# Side-chain preferences of a DUF4242 domain at an antibody interface

A single tryptophan, set in a strand, is the only aromatic residue in the site studied here, which also takes in an acid-rich helical stretch and a loop near the C-terminus. The target is a DUF4242 domain-containing protein from Rhodobacterales, and the binder is an antibody Fv. All structures and binding effects below are computed, not measured.

Target: MDLYIIRRHGIWSNEDELAATNEKSLQVGQEMQDRLRWIRSYAVTEEDGRIGSVCIYEASDREAIREHGQRIGAPSEDVRRAFGTAVKREDPEPVTAV

Starting design: VH: QVQLQESGPGLVAPSQSLSITCTVSGFSHSLGAINWVRQPPGKGLEWLGMISSTGGTTYNSALKSRLSISKDNSKSQVFLKMNSLHTDDTARYYCARAFFLIWKYWGQGTTLTVSS VL: DIVLTQSPASLSASVGETVTITCRASGNIGVFLAWYQQKQGKSPQLLVYYTDSLADGVPSRFSGSGSGTQYSLKINSLQPEDFGSYYCQHSTWSTATFGGGTKLEIK

Structure prediction before any mutation:
């Protein structure tokens, strides 16, 4: 299996939409566990205030990633296969709010 | 640092109403939902309800008729209200923040005693 | 509504032992199961989320597993600080429920 990076730019209007997608993503990911495995995700605020994501999956091929995206109602616009990984430290604890 | 802290009246008579406040600091503007959980002395945890990031609410079906959850984003506060109190409502009341279904942050809890 | 049944309700074990606590769901809950530790007089502390993901700072001697309706928390090489109560939890974006708890006492 290979590592894939999936970008979803600004596809959610609010946090409740994101939360519902996340739940569906976990359900479908469980059903597809022989073809893909969720590693981590980053939720981001886009320049226009909408919510996007960067997701990291281990998957058998790009078609597994495409199928997962279709089934969760959040098809991928940008999917890249990683050819290498370097890790210097773990992700930090969540940042303090203003 | 991220913190949640509950505050409430401590002692209330039966048939009265309860209001407990969850004060949130360190992340009040981030993704997440605030859940309320109670624990009677010597017993387990019971989910009461939640308020979502956009203000939608859901409640434990057994308690729904007596519960109301609201928030004031400008004060970073979430409120649990419960009517028609019984002695069985004696418990420690917690608020907890859920993010992607991960409940990492809990308040220390506040004790409510319902006694005549 | 999902009901979670934990077993055992209480458990005694010695330091260095391995213990397993189980959680049974009344219906298929998929990946949506978490585990919490609660020390007497303290708030619950997240141990495991998404069935088998360790929360930050949780020692690797803790592990979660399961699928469908059957889930387990395993604690290898028990330490004195592991005594307390343990709860399983199922949640969705709008609902949650807890198991009845397991009290772990260290001999």
């Amino acid at each position: 299996m290979d590592l894939y990076i999936i970008r979803r730019h600004g596809i959610w209007s609010n946090e409740d939409e994101l939360a519902a997608t996340n739940e569906k993503s976990l359900q479908v990911g469980q059903e597809m566990q022989d073809r893909l495995r969720w590693i981590r995700s980053y939720a981001v605020t886009e320049e226009d205030g909408r919510i996007g994501s960067v997701c990291i999956y281990e998957a058998s091929d790009r078609e597994a990633i495409r199928e997962h995206g279709q089934r969760i109602g959040a098809p991928s616009e940008d999917v890249r296969r990683a050819f290498g990984t370097a890790v210097k430290r773990e992700d930090p604890e969540p940042v303090t709010a203003v | 640092q991220v913190q949640l802290q509950e505050s409430g009246p401590g002692l209330v008579a039966p048939s009265q109403s309860l209001s407990i406040t969850c004060t949130v600091s360190g992340f009040s503007h981030s993704l997440g939902a605030i859940n309320w959980v109670r624990q009677p002395p010597g017993k387990g945890l019971e989910w009461l309800g939640m308020i979502s990031s956009t203000g939608g609410t859901t409640y434990n079906s057994a308690l729904k008729s007596r519960l109301s959850i609201s928030k004031d984003n400008s004060k970073s506060q979430v409120f649990l209200k419960m009517n028609s109190l019984h002695t069985d409502d004696t418990a420690r009341y917690y608020c907890a923040r859920a993010f992607f279904l991960i409940w990492k942050y809990w308040g220390q809890g506040t004790t409510l005693t319902v006694s005549s | 509504d999902i009901v979670l049944t934990q077993s055992p309700a209480s458990l005694s074990a010695s330091v260095g032992e391995t213990v397993t606590i189980t959680c049974r769901a009344s219906g298929n809950i998929g990946v949506f199961l978490a585990w919490y530790q609660q020390k007497q007089g303290k708030s619950p502390q997240l141990l495991v989320y998404y069935t088998d993901s360790l929360a930050d700072g949780v020692p690797s001697r803790f592990s979660g597993s399961g699928s469908g309706t059957q889930y387990s928390l395993k604690i290898n090489s028990l330490q004195p600080e592991d005594f307390g109560s343990y709860y399983c939890q199922h949640s969705t974006w709008s609902t949650a429920t807890f198991g009845g708890g397991t009290k772990l006492e260290i001999k």

Binder residues are marked HC (heavy chain) or LC (light chain), and unmarked residues belong to the target. Numbering is sequential along each chain. Each mutant is made from, and compared with, the baseline, the best design so far.

## 1. HC G26Y/S52Y/Y105H and LC Y50F

HC G26Y/S52Y/Y105H with LC Y50F makes predicted binding much weaker. In the baseline, HC Ser52 of CDR-H2 hydrogen-bonds to Asp16, LC Tyr50 of CDR-L2 lies against Leu26 and Trp38, and HC Gly26 and HC Tyr105 graze the C-terminal loop. The mutant cannot be placed reliably on the target, so its contacts offer no explanation.

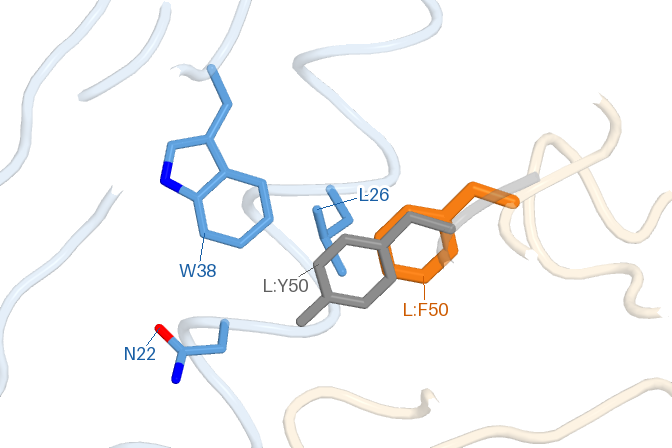
LC Y50F near Asn22, Leu26 and Trp38, with the old side chain gray, the new one orange and target residues blue. Each close-up shows one of several predicted models, with close polar atoms joined by dashes; the text goes by what most predictions agree on, which may be fewer bonds.

## 2. HC F27Y/S52K/F100R and LC W93F

The binder is altered by HC F27Y/S52K/F100R and LC W93F, and its modelled grip loosens. HC Lys52 touches Asp16 without the serine's hydrogen bond, while HC Arg100 in CDR-H3 keeps Asn22 but gives up the nonpolar Leu18. These losses may outweigh the new contacts of HC Tyr27 with Ala97 and of LC Phe93 with Asp16 and Ala20.

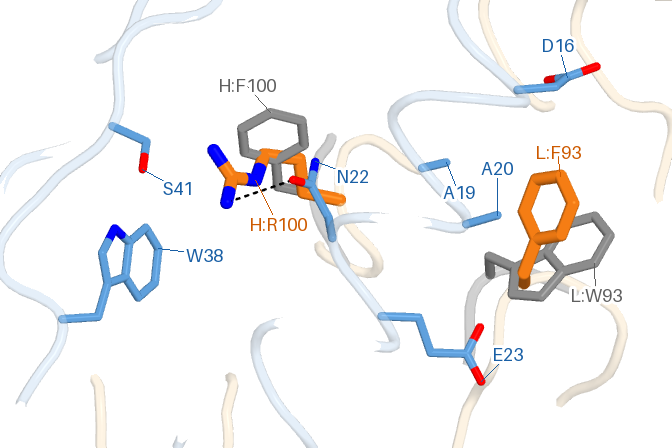
LC W93F and HC F100R with Asp16, Ala19, Ala20, Asn22 and Glu23.

## 3. LC F32L

For LC F32L, predicted binding is higher. The CDR-L1 phenylalanine spans Glu23, Leu26 and Gln27, whereas leucine meets only Leu26. The smaller side chain plausibly keeps the useful hydrophobic contact without crowding its polar neighbours. This mutant becomes the baseline.

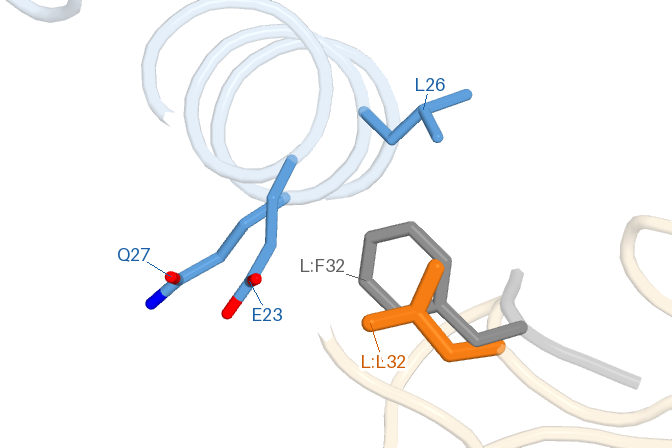
LC F32L beside Glu23, Leu26 and Gln27.

## 4. LC Y50F

LC Y50F, assessed against the target, shows essentially no change in computed affinity. Either ring rests on Leu26 and Trp38, suggesting that the hydroxyl is dispensable. Contacts gained elsewhere with Gln27 and Asp16 bring no net benefit, and the tyrosine stays.

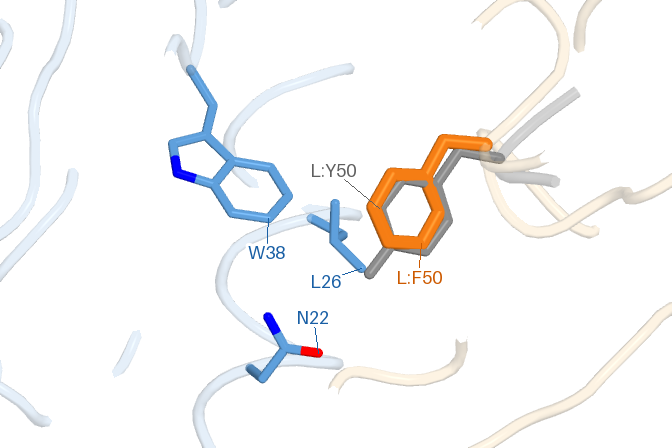
LC Y50F with Asn22, Leu26 and Trp38.

## 5. LC G30L/Y50F

If LC G30L/Y50F is tested, it is expected to fall behind the baseline. Since LC Y50F alone is neutral, the leucine is the likely cause. It reaches Gln27 where glycine only brushes Gln30, but neighbouring LC Val31 loses Leu26, perhaps because the added bulk shifts CDR-L1.

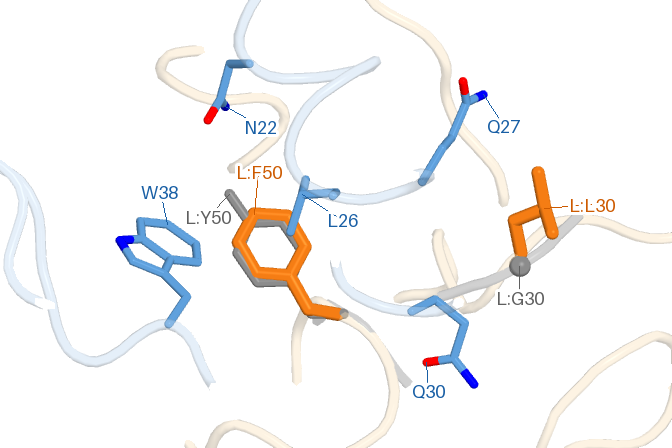
LC G30L/Y50F with Leu26, Gln27, Gln30 and Trp38.

## 6. HC T54S/G56K

The complex bearing HC T54S/G56K is predicted to be tighter than the baseline. HC Ser54 gives up the threonine's packing on Asn14 and Asp16, but keeps the hydrogen bond to Asp16 and adds one involving the backbone. HC Lys56 brings a positive charge to the edge of that acid, and HC Phe100 gains Ala43. Both CDR-H2 replacements are carried forward, their contributions unresolved.

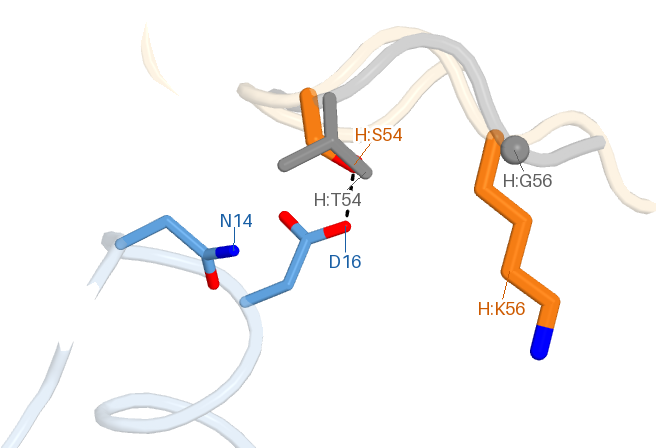
HC T54S/G56K beside Asn14 and Asp16.

## 7. HC S28G

HC S28G leaves predicted binding about the same. The CDR-H1 serine only skims Thr96, and glycine forms a main-chain hydrogen bond with Ala97. Greater loop flexibility may offset that bond, and the baseline is retained.

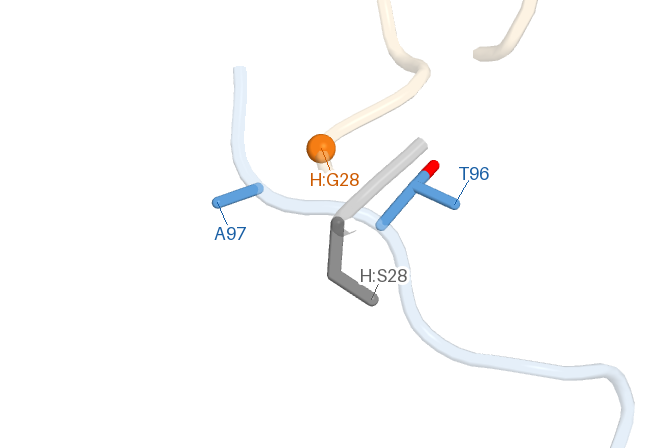
HC S28G near Thr96 and Ala97.

## 8. HC S52T/F100Y

With HC S52T/F100Y, the binder's computed hold on the target is greatly loosened. HC Thr52 still hydrogen-bonds to Asp16 and now also presses against it. HC Tyr100 keeps Leu18 and Asn22 but trades Ala43 for Trp38, and HC His29 loses its hydrogen bond to Glu15. The extra methyl or hydroxyl may strain a close fit, though these modest shifts do not fully explain so large a loss.

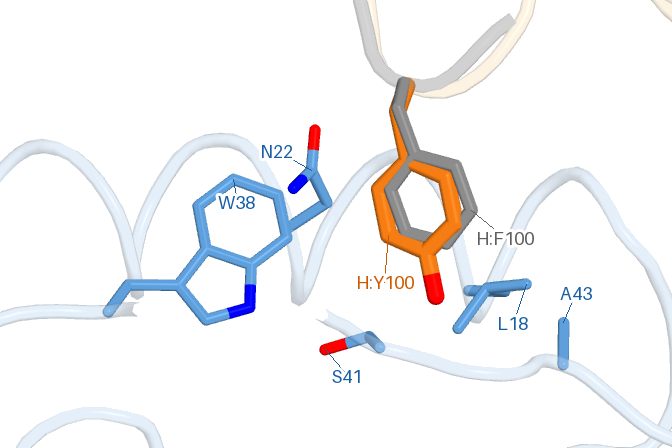
HC F100Y among Leu18, Asn22, Trp38 and Ala43.

## 9. HC H29F

For HC H29F, modelled binding is lower. The CDR-H1 histidine hydrogen-bonds to Glu15, while phenylalanine finds no lasting contact. A ring without polar atoms appears poorly suited to this acidic neighbourhood.

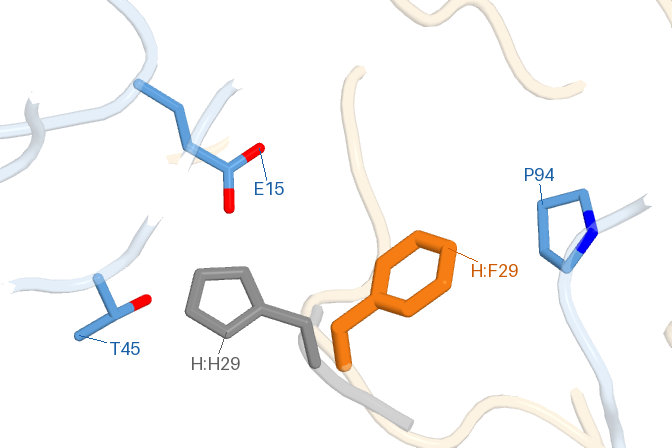
HC H29F near Glu15, Thr45 and Pro94.

## 10. LC S94R

LC S94R yields a gain in predicted affinity. Neither residue at this CDR-L3 position makes steady contact with the target, but HC Lys56 now forms a salt bridge with Asp16, and HC Ser54 packs against the same acid. The benefit seems indirect, perhaps from loop adjustment or long-range attraction to the acidic surface. The arginine joins the baseline.

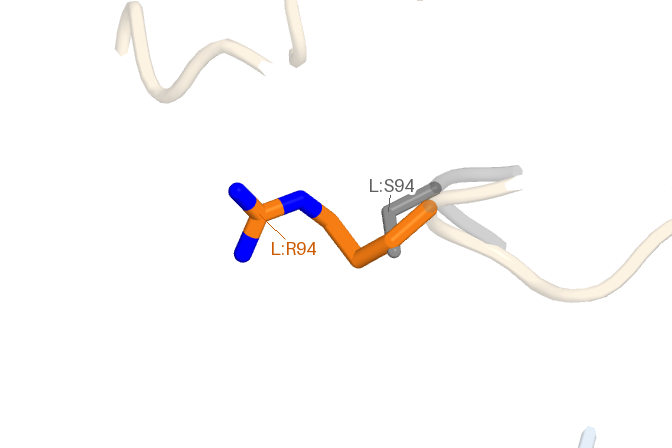
LC S94R, with no target residue close enough to be drawn.

## 11. HC F100I

HC F100I is expected to come out level with the baseline. Isoleucine keeps Leu18 and Asn22 but loses Ala43, while HC Phe99 gains Leu18. HC His29 exchanges its hydrogen bond to Glu15 for packing on Glu15 and Thr45. An aromatic ring thus seems unnecessary at HC position 100, although the baseline is unchanged.

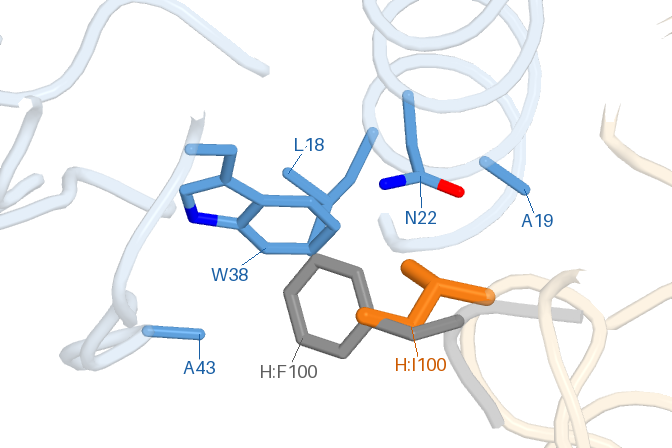
HC F100I among Leu18, Ala19, Asn22, Trp38 and Ala43.

## 12. HC S30Y/S52Y and LC V31M/Y50Q

The complex bearing HC S30Y/S52Y and LC V31M/Y50Q is predicted to be far looser than the baseline. The tyrosines remove serine hydrogen bonds to Glu15 and Asp16, and nearby HC residues lose others. HC Tyr52 instead lies across Glu15, Asp16 and Ala19. LC Met31 loses Leu26 and LC Gln50 loses Trp38, so both the polar network and the hydrophobic patch are eroded, and no single replacement can be blamed.

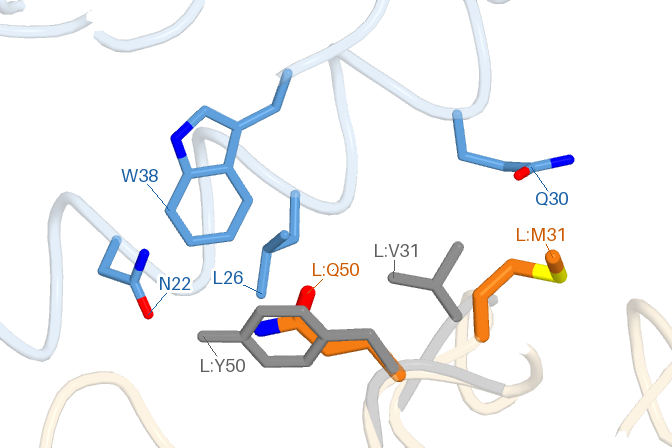
LC V31M/Y50Q with Asn22, Leu26, Gln30 and Trp38.

## 13. HC S53P/S54T/F100V and LC D56M

HC S53P/S54T/F100V with LC D56M makes predicted binding stronger. LC Asp56 in CDR-L2 sits close to the like-charged Glu93, whereas methionine lies along Pro92, Glu93 and Pro94, plausibly turning repulsion into packing. HC Pro53 stays on Glu15 but loses a backbone hydrogen bond to Asp16, and the restored HC Thr54 regains Asn14. HC Val100 gives up Leu18 and Ala43 but adds a backbone hydrogen bond to Asn22, while HC Phe99 takes over Leu18. The whole set is carried forward, with no one replacement isolated as the cause.

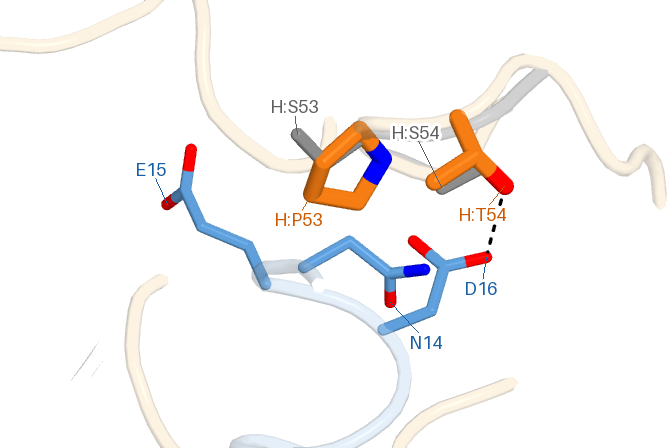
HC S53P/S54T beside Asn14, Glu15 and Asp16.

## 14. HC I102A and LC T92S

Altered by HC I102A and LC T92S, the binder has a looser predicted grip. LC Ser92 in CDR-L3 retains little of the threonine's packing on Glu23. HC position 102 has no steady target contact with either side chain, yet HC Phe99 loses Leu18 and HC His29 loses Glu15 and Thr45, despite CDR-L1 gaining contacts with Gln27. The isoleucine may support CDR-H3 from within.

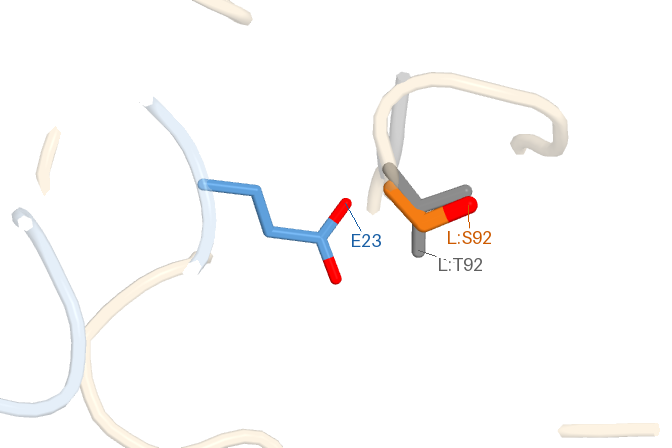
LC T92S beside Glu23.

## 15. HC Y105R

For HC Y105R, computed binding is steady. The CDR-H3 tyrosine only brushes Glu93, Pro94 and Thr96, while arginine forms a salt bridge with Glu93. HC Lys104 already pairs with that acid, so a second cation may add little. The tyrosine is retained.

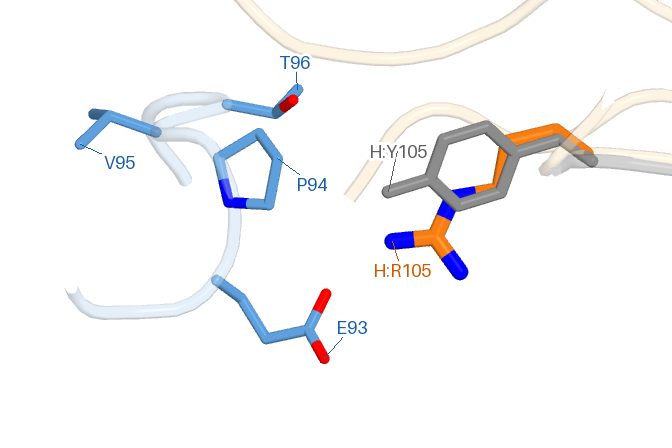
HC Y105R near Glu93, Pro94, Val95 and Thr96.

## What the target favors

The best design is mutant 13, which differs from the start by HC S53P/G56K/F100V and LC F32L/D56M/S94R. It is predicted to bind far more strongly, through a confidently modelled interface.

Final design: VH: QVQLQESGPGLVAPSQSLSITCTVSGFSHSLGAINWVRQPPGKGLEWLGMISPTGKTTYNSALKSRLSISKDNSKSQVFLKMNSLHTDDTARYYCARAFVLIWKYWGQGTTLTVSS VL: DIVLTQSPASLSASVGETVTITCRASGNIGVLLAWYQQKQGKSPQLLVYYTDSLAMGVPSRFSGSGSGTQYSLKINSLQPEDFGSYYCQHSTWRTATFGGGTKLEIK

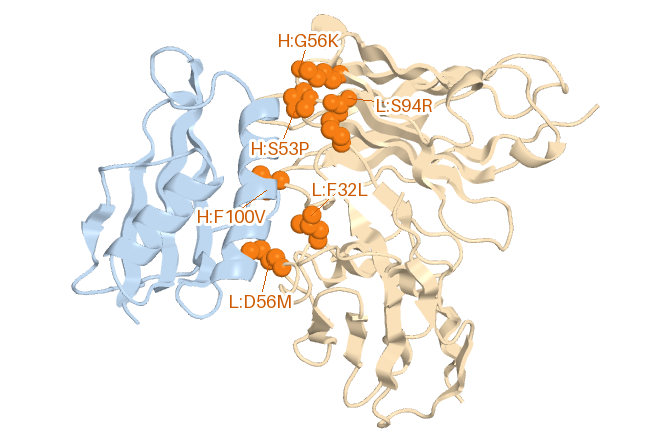
The final complex, with the target pale blue, the binder pale orange and side chains that differ from the start as orange spheres.

Around Glu15 and Asp16, the predictions favor compact polar partners: HC His29, HC Ser30, HC Ser52 and a hydroxyl at HC position 54, with HC Lys56 supplying opposite charge. Every mutant that replaces HC Ser52 fares worse, though always alongside other changes.

Leu26 and Trp38 suit hydrophobic side chains, namely LC Val31, LC Leu32 and an aromatic ring at LC position 50. Leu18 and Asn22 are served by HC Phe99 and a nonpolar residue at HC position 100, while LC Thr92 and LC Trp93 cover Glu23 and the adjoining helix. At Glu93, the models favor one cation, HC Lys104, with an uncharged residue at LC position 56. Away from direct contact, they favor LC Arg94.

The predictions discourage bulk at LC position 30, phenylalanine at HC position 29, and trimming HC Ile102 and LC Thr92 together. Less certainly, they argue against polar side chains at HC position 100 and an acid facing Glu93.